Redesigning a minibinder against a DUF4468 protein

The target was a DUF4468 domain-containing protein from Flavobacteriaceae.

Target sequence: MKKLINLFFATIVTISYSQDIPKVEITSEGISSIVVEIEGKTASELYQKTLNWIQQVYKNPDEVLKANIKDEMVRFDGFDKSVWSAKVMGLKSSYDVAYTIEIDFKDGKYRFKWNTREFWVSESSNRAAFTESAFFKKDGSVRNAYVDGKAEYEATINAMNRLLYNYISGKADKKNDDW

Starting minibinder, 70 residues: MLKKQIKLLKKMIKYMEEGLNPEEVAAALQAEVDPSEEELKDDIAAFVLMPVQIEEVKKRLKELEKKEKQ

A model of the two together, with the target as the first chain:
Amino acid sequence: MKKLINLFFATIVTISYSQDIPKVEITSEGISSIVVEIEGKTASELYQKTLNWIQQVYKNPDEVLKANIKDEMVRFDGFDKSVWSAKVMGLKSSYDVAYTIEIDFKDGKYRFKWNTREFWVSESSNRAAFTESAFFKKDGSVRNAYVDGKAEYEATINAMNRLLYNYISGKADKKNDDW
Amino acid sequence: MLKKQIKLLKKMIKYMEEGLNPEEVAAALQAEVDPSEEELKDDIAAFVLMPVQIEEVKKRLKELEKKEKQ
């Protein structure tokens, strides 16, 4: 869906779908972490709901879970295909992403941190020799060839956090109870 | 800009056939570009980040050569 984002970029958050939450941004400094407020939930509740969500999203949840500190933190790995692409001199490449997500819990909030582990050229075994810092020129501006790819990667990261937020807050039907 | 792109792709293919790795190809191409052509220099640098197959470069070259003759 195309956002009506002209006012959002000018001043304030775009009001498009549901309660606004902070968005991850990729800059020359890296991928920002964000703190998401969840009114009325304890760290233990956020932790438990997050574990349940991981089991629904990943086929092998025990395999992806790399750290698990009760009520405090989870860290898990994932891999998505064809996350972002670029075209340079008419030559197109698409990239799969291996990533790590770390989520820290406190009463009323969680912190979401996405870390790139590797980019892989899609439908190949070729690992890219770079991560998202390559999106930027020396002066910190975005390379023209990677403007769209940066936006695509940001959209993927933010979609993941949106799905987690919706699950934790109860704003989406995650289960069919008609059994 | 089309003629310059065609010339660069031809040289890229030549260097790849000679066995140069992507960094060596980019360095050789950068040495041939007028220092004032900032956008083209950035495209060459961005190319090093895109490990593409020589057949894809050849296909793109044929497409550009067709466009030039139209």

All structures here were predicted, and every change in binding was computed from those predictions rather than measured.

The first design made three substitutions in the binder: Asp43Asn and Leu49Ala in helix 3, and Val57Ser in helix 4. The starting binder could not be placed reliably on the target, so the old residues had no assignable contacts. The design ranked worse, leaving the start as the incumbent. Its placement was also uncertain, so there was no structural explanation.

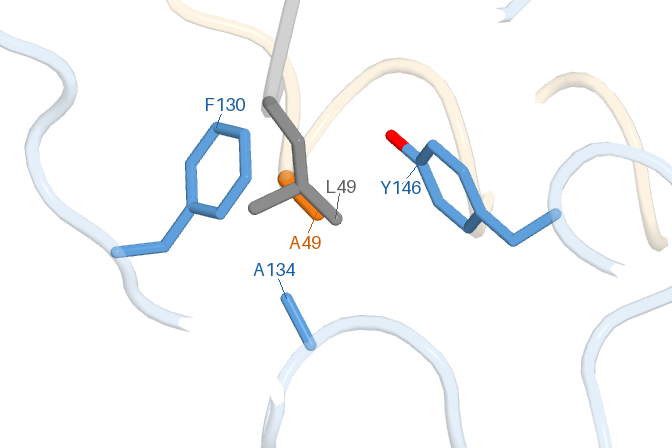
Leu49Ala near target Phe130, Ala134 and Tyr146, with the old side chain in gray, the new one in orange and target residues in blue. Each close-up shows one of several predicted models, with close polar atoms joined by dashes; a bond that most other predictions lack is treated as absent in the text.

Again from the unplaced start, the second design combined Asp43Glu with Pro51Gly, in the loop after helix 3. It ranked far better and became the incumbent. The binder now had a defined position, with Glu43 against target Val88 and Met89, while Gly51 made no consistent contact. Glutamate's extra methylene may have helped it reach that hydrophobic pair, and glycine may have relaxed the loop, but the two effects were not separated.

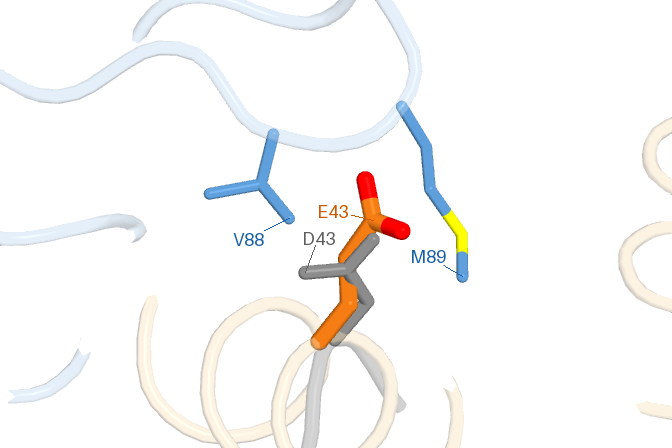
Asp43Glu beside target Val88 and Met89.

Next came Leu9Arg in helix 1, with Asp42Ser and Met50Phe in helix 3. Leu9 had grazed target Met89, and Asp42 had contacted target Lys137 and formed a salt bridge with Arg143. Met50 had rested on target Val88, Leu91, Lys92 and Ser93, its backbone hydrogen-bonded to Tyr95. This design ranked far worse and could no longer be placed with confidence. Losing the salt bridge or forcing a rigid ring into methionine's space could each have contributed.

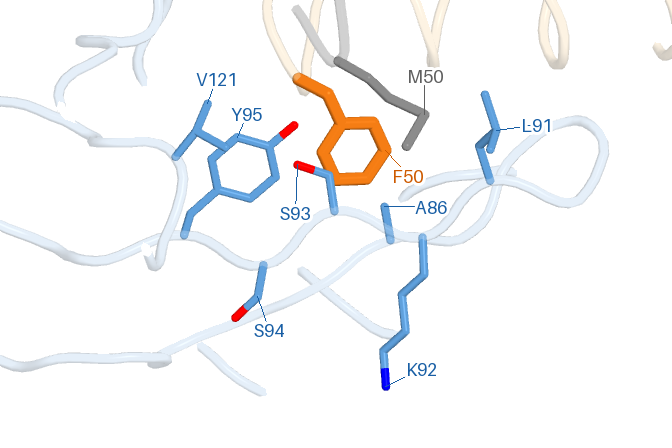
Met50Phe laid onto the earlier pose, among target residues including Leu91, Ser93 and Tyr95.

Asp42Glu and Ala45Lys altered two helix 3 residues facing target Arg143, which the aspartate had paired with and the alanine had only brushed. The ranking was essentially unchanged, and the incumbent stayed. Glu42 preserved the salt bridge, suggesting that either acid could serve there. Lys45 made only marginal contact, and binder Glu39 lost its links to target Lys137 and Asn144.

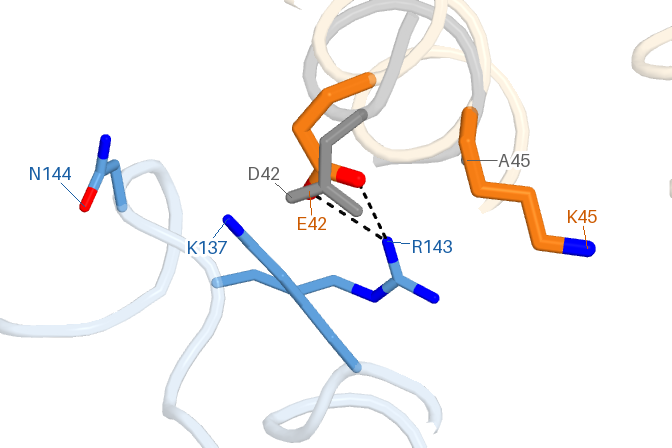
Asp42Glu and Ala45Lys with target Lys137, Arg143 and Asn144.

The fifth design paired Phe47Tyr in helix 3 with Glu56Asn in helix 4. Phe47 had nestled against target Val88, Met89 and Leu91, whereas Glu56 had just reached that leucine. The pair ranked worse. Tyr47 retained only a light touch on target Val88, and Asn56 remained peripheral. The added hydroxyl plausibly suited this greasy patch poorly, although it was not tested alone.

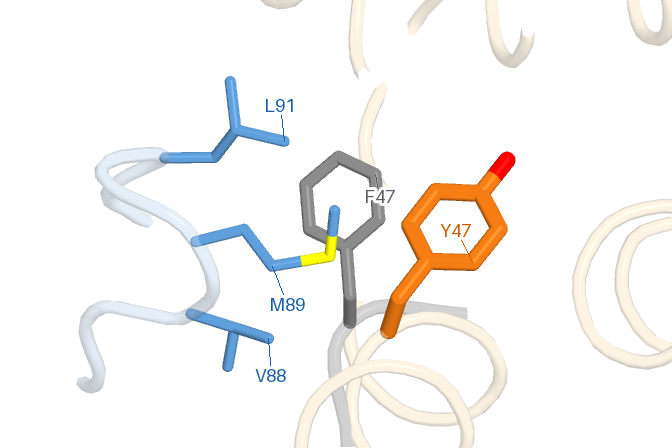
Phe47Tyr beside target Val88, Met89 and Leu91.

Leu8Phe and Leu49Phe enlarged two lightly engaged side chains. Leu8, in helix 1, had skimmed target Met89, and Leu49 had skimmed target Phe130, Ala134, Arg143 and Tyr146. The result ranked worse than the incumbent. Phe8 found no lasting partner, Phe49 settled on target Ala134 alone, and binder Glu43 came away from target Val88. The rings may have been too bulky to leave neighboring contacts intact.

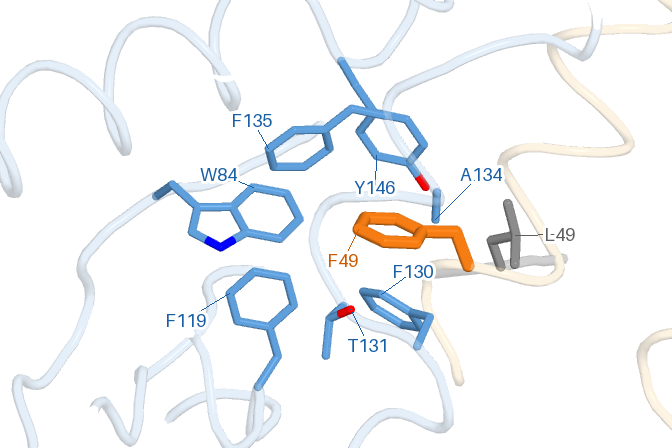
Leu49Phe among target residues including Phe130, Ala134 and Tyr146.

Leu9Met, Glu43Tyr and Ala45Lys were then tried together. Glu43 had lain against target Val88 and Met89, while Leu9 and Ala45 had made glancing contact with target Met89 and Arg143, respectively. The design ranked far worse, with no dependable binding geometry. Since Ala45Lys had been tolerated alongside Asp42Glu, and Leu9Met was conservative, the tyrosine was the likeliest cause.

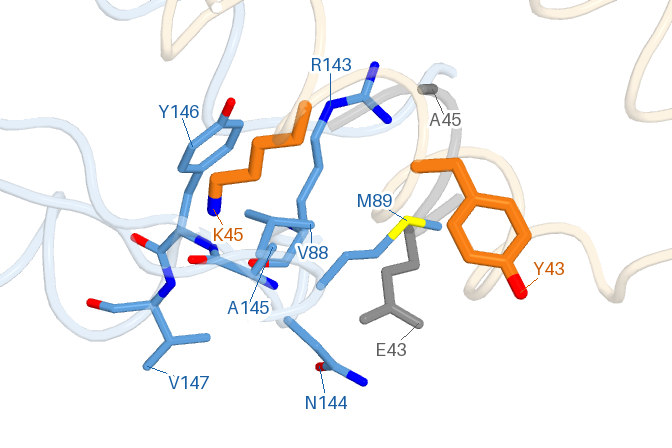
Glu43Tyr and Ala45Lys laid onto the earlier pose, near target Val88, Met89, Arg143 and Tyr146.

The eighth design carried Leu9Ile, at the fringe of target Met89, and Phe47Lys, replacing the ring that lay on target Val88, Met89 and Leu91. It ranked far worse. No convincing complex emerged. Burying a charged amine among hydrophobic side chains is costly and probably mattered here, though the branched isoleucine could also have disturbed helix 1.

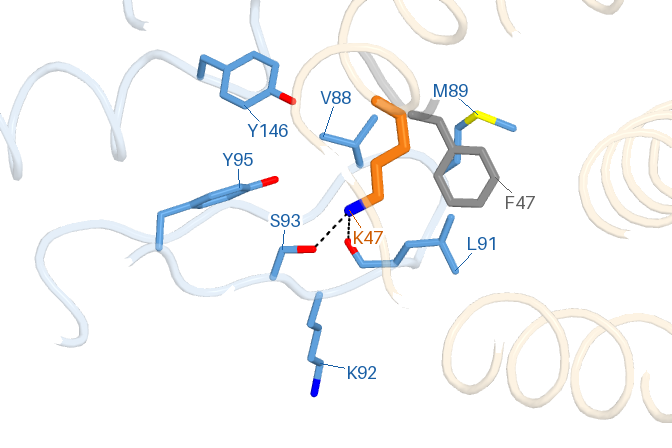
Phe47Lys with target residues including Val88, Met89 and Leu91.

Glu39Asp, Leu49Gln and Met50Glu all fell in helix 3. Glu39 had formed a salt bridge with target Lys137 and a hydrogen bond with Asn144. Leu49 had sat loosely by target Phe130 and Ala134, and Met50 had covered the target patch around Val88 and Leu91. This combination ranked far worse. The binder shifted, with Asp39 keeping only the hydrogen bond, Gln49 meeting target Ala134 and Glu50 moving to target Phe130. A carboxylate was presumably a poor replacement for methionine's nonpolar packing.

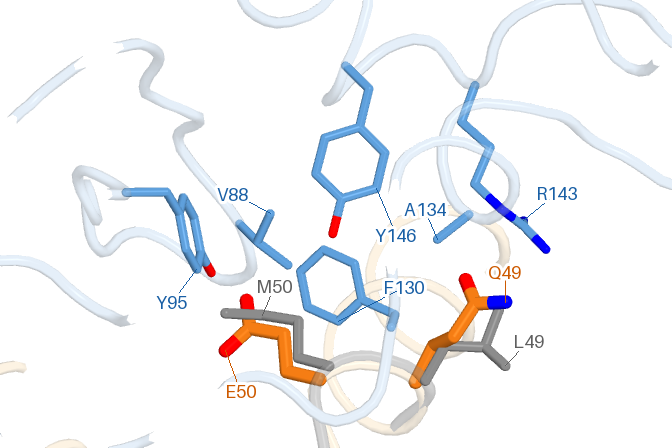
Met50Glu and Leu49Gln near target Val88, Tyr95, Phe130 and Ala134, with the old binder laid onto the new pose.

Glu39Asn removed the acid that paired with target Lys137, and Arg60Glu reversed a charge in helix 4. Arg60 had lain along target Gly90 and Leu91 and hydrogen-bonded to the backbone of Met89. Together they ranked worse. Asn39 scarcely reached target Asn144, while Glu60 kept the packing without the hydrogen bond. The lost polar interactions apparently outweighed new contacts between helix 1 and target Met89.

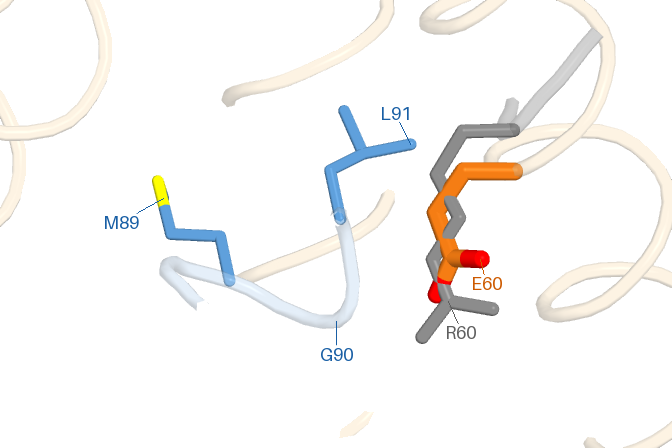
Arg60Glu beside target Met89, Gly90 and Leu91.

The eleventh design brought together Asp42Glu, Leu49Pro and Arg60Phe. The old residues had supplied, respectively, the salt bridge to target Arg143, loose contacts around target Phe130, and contacts along target Met89 to Leu91. It ranked far better, and all three substitutions passed into the new incumbent. Glu42 kept the bridge, Pro49 fitted against target Phe130, Ala134 and Tyr146, and Phe60 lay on target Gly90 and Leu91. Binder Gln5 and Glu43 gained hydrogen bonds to the target's Met89 backbone, although binder Glu39 lost its contacts. Proline's compact ring may have fitted where leucine and phenylalanine had not, and Phe60 offered a broad nonpolar face, but neither could be credited alone.

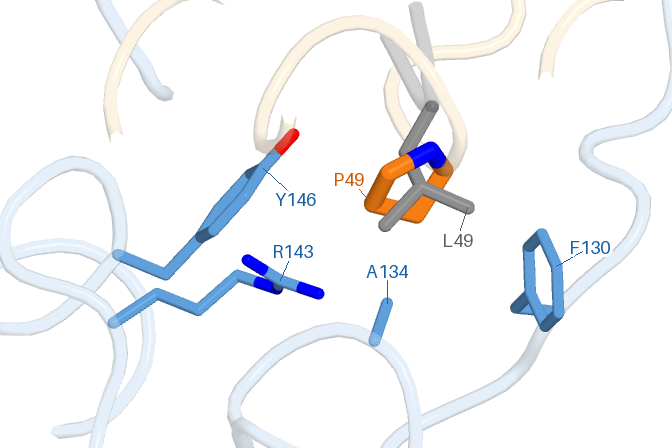
Leu49Pro with target Phe130, Ala134, Arg143 and Tyr146.

On this background, Val48Ala trimmed a helix 3 residue touching target Phe130. In the following loop, Val52Tyr and Gln53Ser replaced a valine resting on target Leu91 and a glutamine hydrogen-bonded to target Asn126. The design ranked far worse. Tyr52 formed a hydrogen bond with target Tyr95, but Ala48 and Ser53 made no steady contact, probably because they were too short.

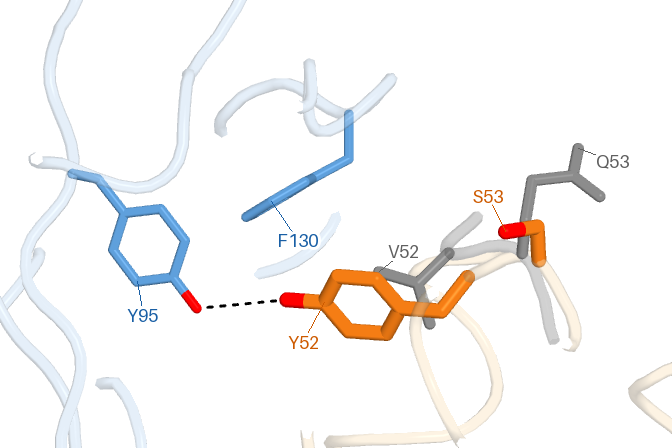
Val52Tyr and Gln53Ser near target Tyr95 and Phe130, with the old binder laid onto the new pose.

Glu43Ile, Phe47Tyr and Glu56Lys followed. Glu43 had both packed against target Val88 and Met89 and bonded to the latter's backbone. Phe47 had touched target Val88, and Glu56 had hovered by target Leu91, Val121 and Ser124. Against the incumbent, the trio ranked far worse. Ile43 and Tyr47 both contacted target Met89, and Lys56 bonded to the backbone of target Lys92. These gains seemingly could not replace the glutamate's hydrogen bond and the packing on target Val88.

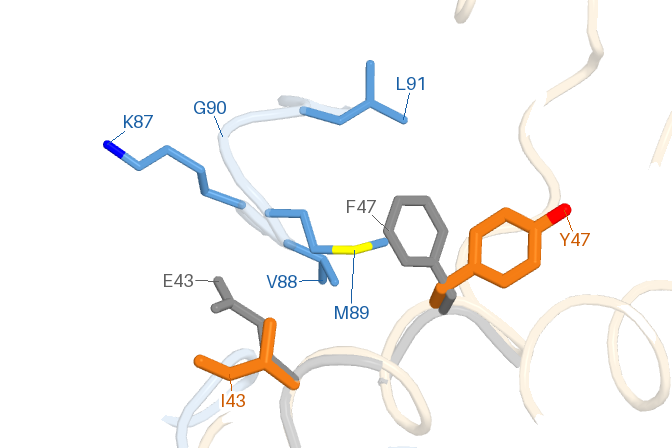
Glu43Ile and Phe47Tyr along target Lys87 to Leu91.

The fourteenth design used Glu43Gly, Phe47Ile and Phe60Ile, changing three side chains that between them had held the target's Val88 to Leu91 segment. It ranked far worse, and its position on the target became uncertain. Shrinking all three likely removed too much contact surface, and glycine may also have destabilized helix 3.

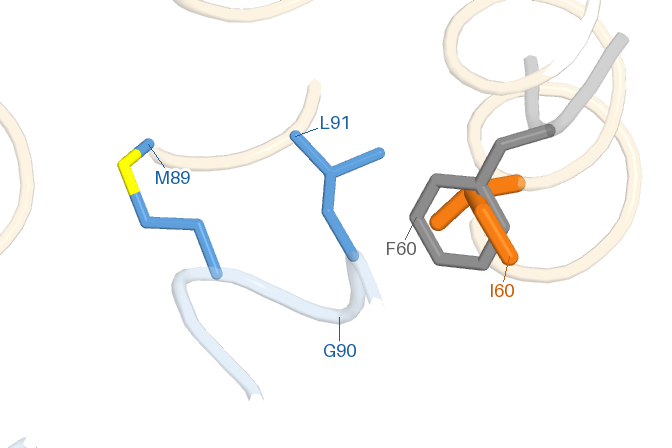
Phe60Ile beside target Met89, Gly90 and Leu91.

Gln5Phe, Ala45Glu and Val52Phe were spread across helix 1, helix 3 and the loop. Gln5 had bonded to the backbone of target Met89, Ala45 had brushed target Arg143, and Val52 had leaned on target Leu91. This design ranked better and took over as the incumbent. In a shifted pose, Phe5 covered target Val88 and Met89, and Phe52 met target Ser93 and Val121. Glu45 formed a salt bridge with target Arg143, while binder Glu42 now paired with target Lys137. Binder Met1 and Leu2 also closed around target Met89. Wider hydrophobic coverage and an acid for each basic residue plausibly shared the credit.

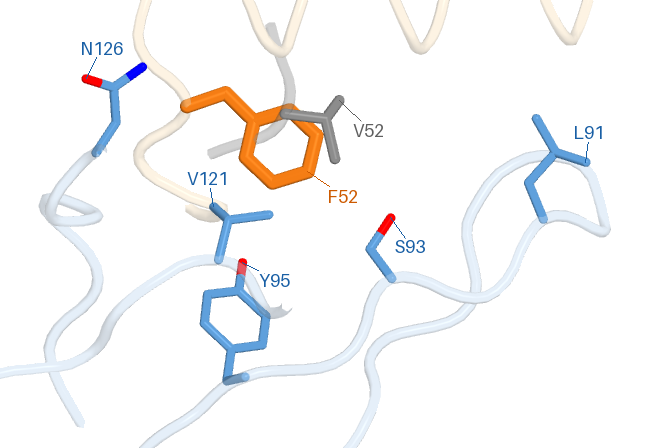
Val52Phe among target Leu91, Ser93, Tyr95, Val121 and Asn126.

Phe5Tyr then added a hydroxyl to the ring on target Val88 and Met89, and Lys67Ile replaced a helix 4 lysine bonded to that methionine's backbone. The pair ranked far worse. Tyr5 slid toward target Gly90, Ile67 had no stable contact, and binder Met1 and Leu2 released target Met89. Either the more polar ring or the missing lysine could have loosened the arrangement around this target loop.

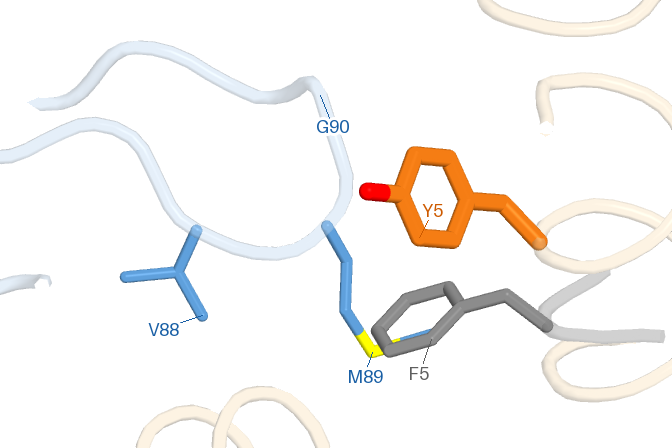
Phe5Tyr beside target Val88, Met89 and Gly90.

Glu42Gln, Glu55Gln and Glu56Ile neutralized three acids. Glu42 had paired with target Lys137, and Glu55 had grazed target Asn126. Glu56 had by now settled against target Val121, with hydrogen bonds to Ser124 and Asn126. The design ranked far worse. Gln42 traded the salt bridge for a hydrogen bond to target Asn144, Gln55 made no lasting contact, and Ile56 only skimmed target Val121. Backbone hydrogen bonds from binder Met50 to target Tyr95 and from binder Gly51 to target Ala129 also disappeared, suggesting that the acids had helped seat the segment between them.

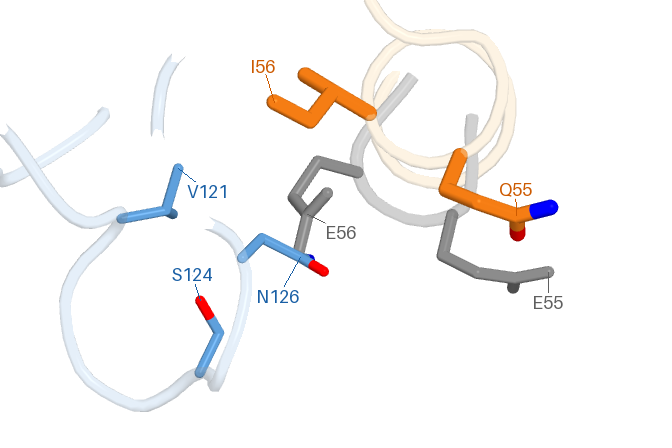
Glu56Ile and Glu55Gln with target Val121, Ser124 and Asn126.

Another design combined Glu42Asp, Glu43Thr and Phe52Met. Glu42 had engaged target Lys137, Glu43 had held target Met89, and Phe52 had spanned target Ser93 and Val121. It ranked far worse than the incumbent. Asp42 switched its salt bridge to target Arg143, while Thr43 and Met52 kept only faint contacts. Because the two acids had seemed interchangeable at position 42, lost reach at 43 and the missing ring at 52 were the likelier causes.

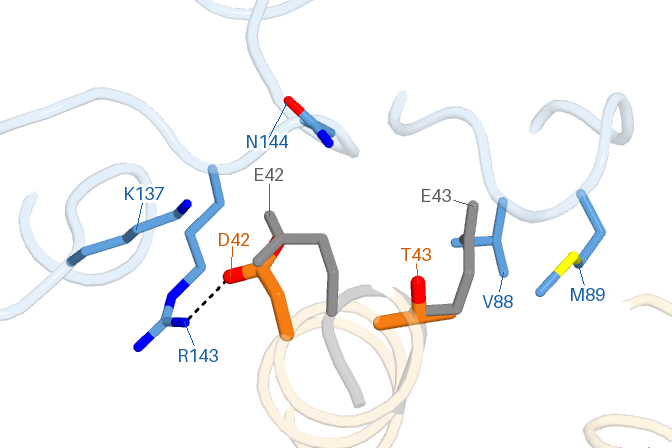
Glu42Asp and Glu43Thr with target Val88, Met89, Lys137, Arg143 and Asn144.

The best design overall was the fifteenth, which ranked far better than the start and had a confidently predicted interface. It carried Gln5Phe, Asp42Glu, Asp43Glu, Ala45Glu, Leu49Pro, Pro51Gly, Val52Phe and Arg60Phe.

Its sequence: MLKKFIKLLKKMIKYMEEGLNPEEVAAALQAEVDPSEEELKEEIEAFVPMGFQIEEVKKFLKELEKKEKQ

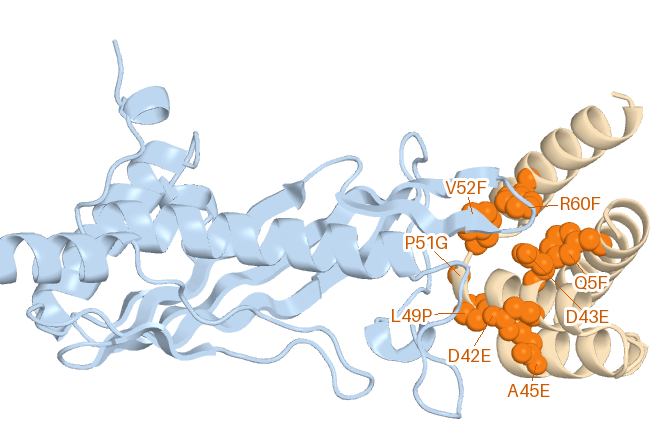
The whole final complex, with the target in pale blue, the binder in pale orange and side chains that differ from the start as orange spheres.

The predictions favored a binder that surrounded the target's Val88 to Leu91 segment with nonpolar side chains: phenylalanines at 5, 47 and 60, supported by Met1, Leu2, Met50 and Leu64. Long polar residues, binder Glu43 and Lys67, added hydrogen bonds to the target's Met89 backbone. Acids at binder positions 42 and 45 matched target Lys137 and Arg143, while binder Gln53 and Glu56 engaged the target loop from Ser124 to Arg127. Between these groups, the favored binder had a compact Pro49, a Gly51 whose backbone paired with target Ala129, and Phe52 on target Ser93 and Val121. The target's Tyr95 and Tyr146 bonded to the backbone of binder helix 3.

The predictions disfavored designs with charge at binder positions 47 or 50, tyrosine at 5, 47 or 52, a bulky aromatic at 49, or any tested replacement for Glu43. Designs that removed the acid at 42, or the hydrogen-bonding side chains at 56 and 67, also ranked worse. Since every design changed several residues at once, these preferences remained inferences from combinations, best supported at positions 43 and 47, where the pattern recurred.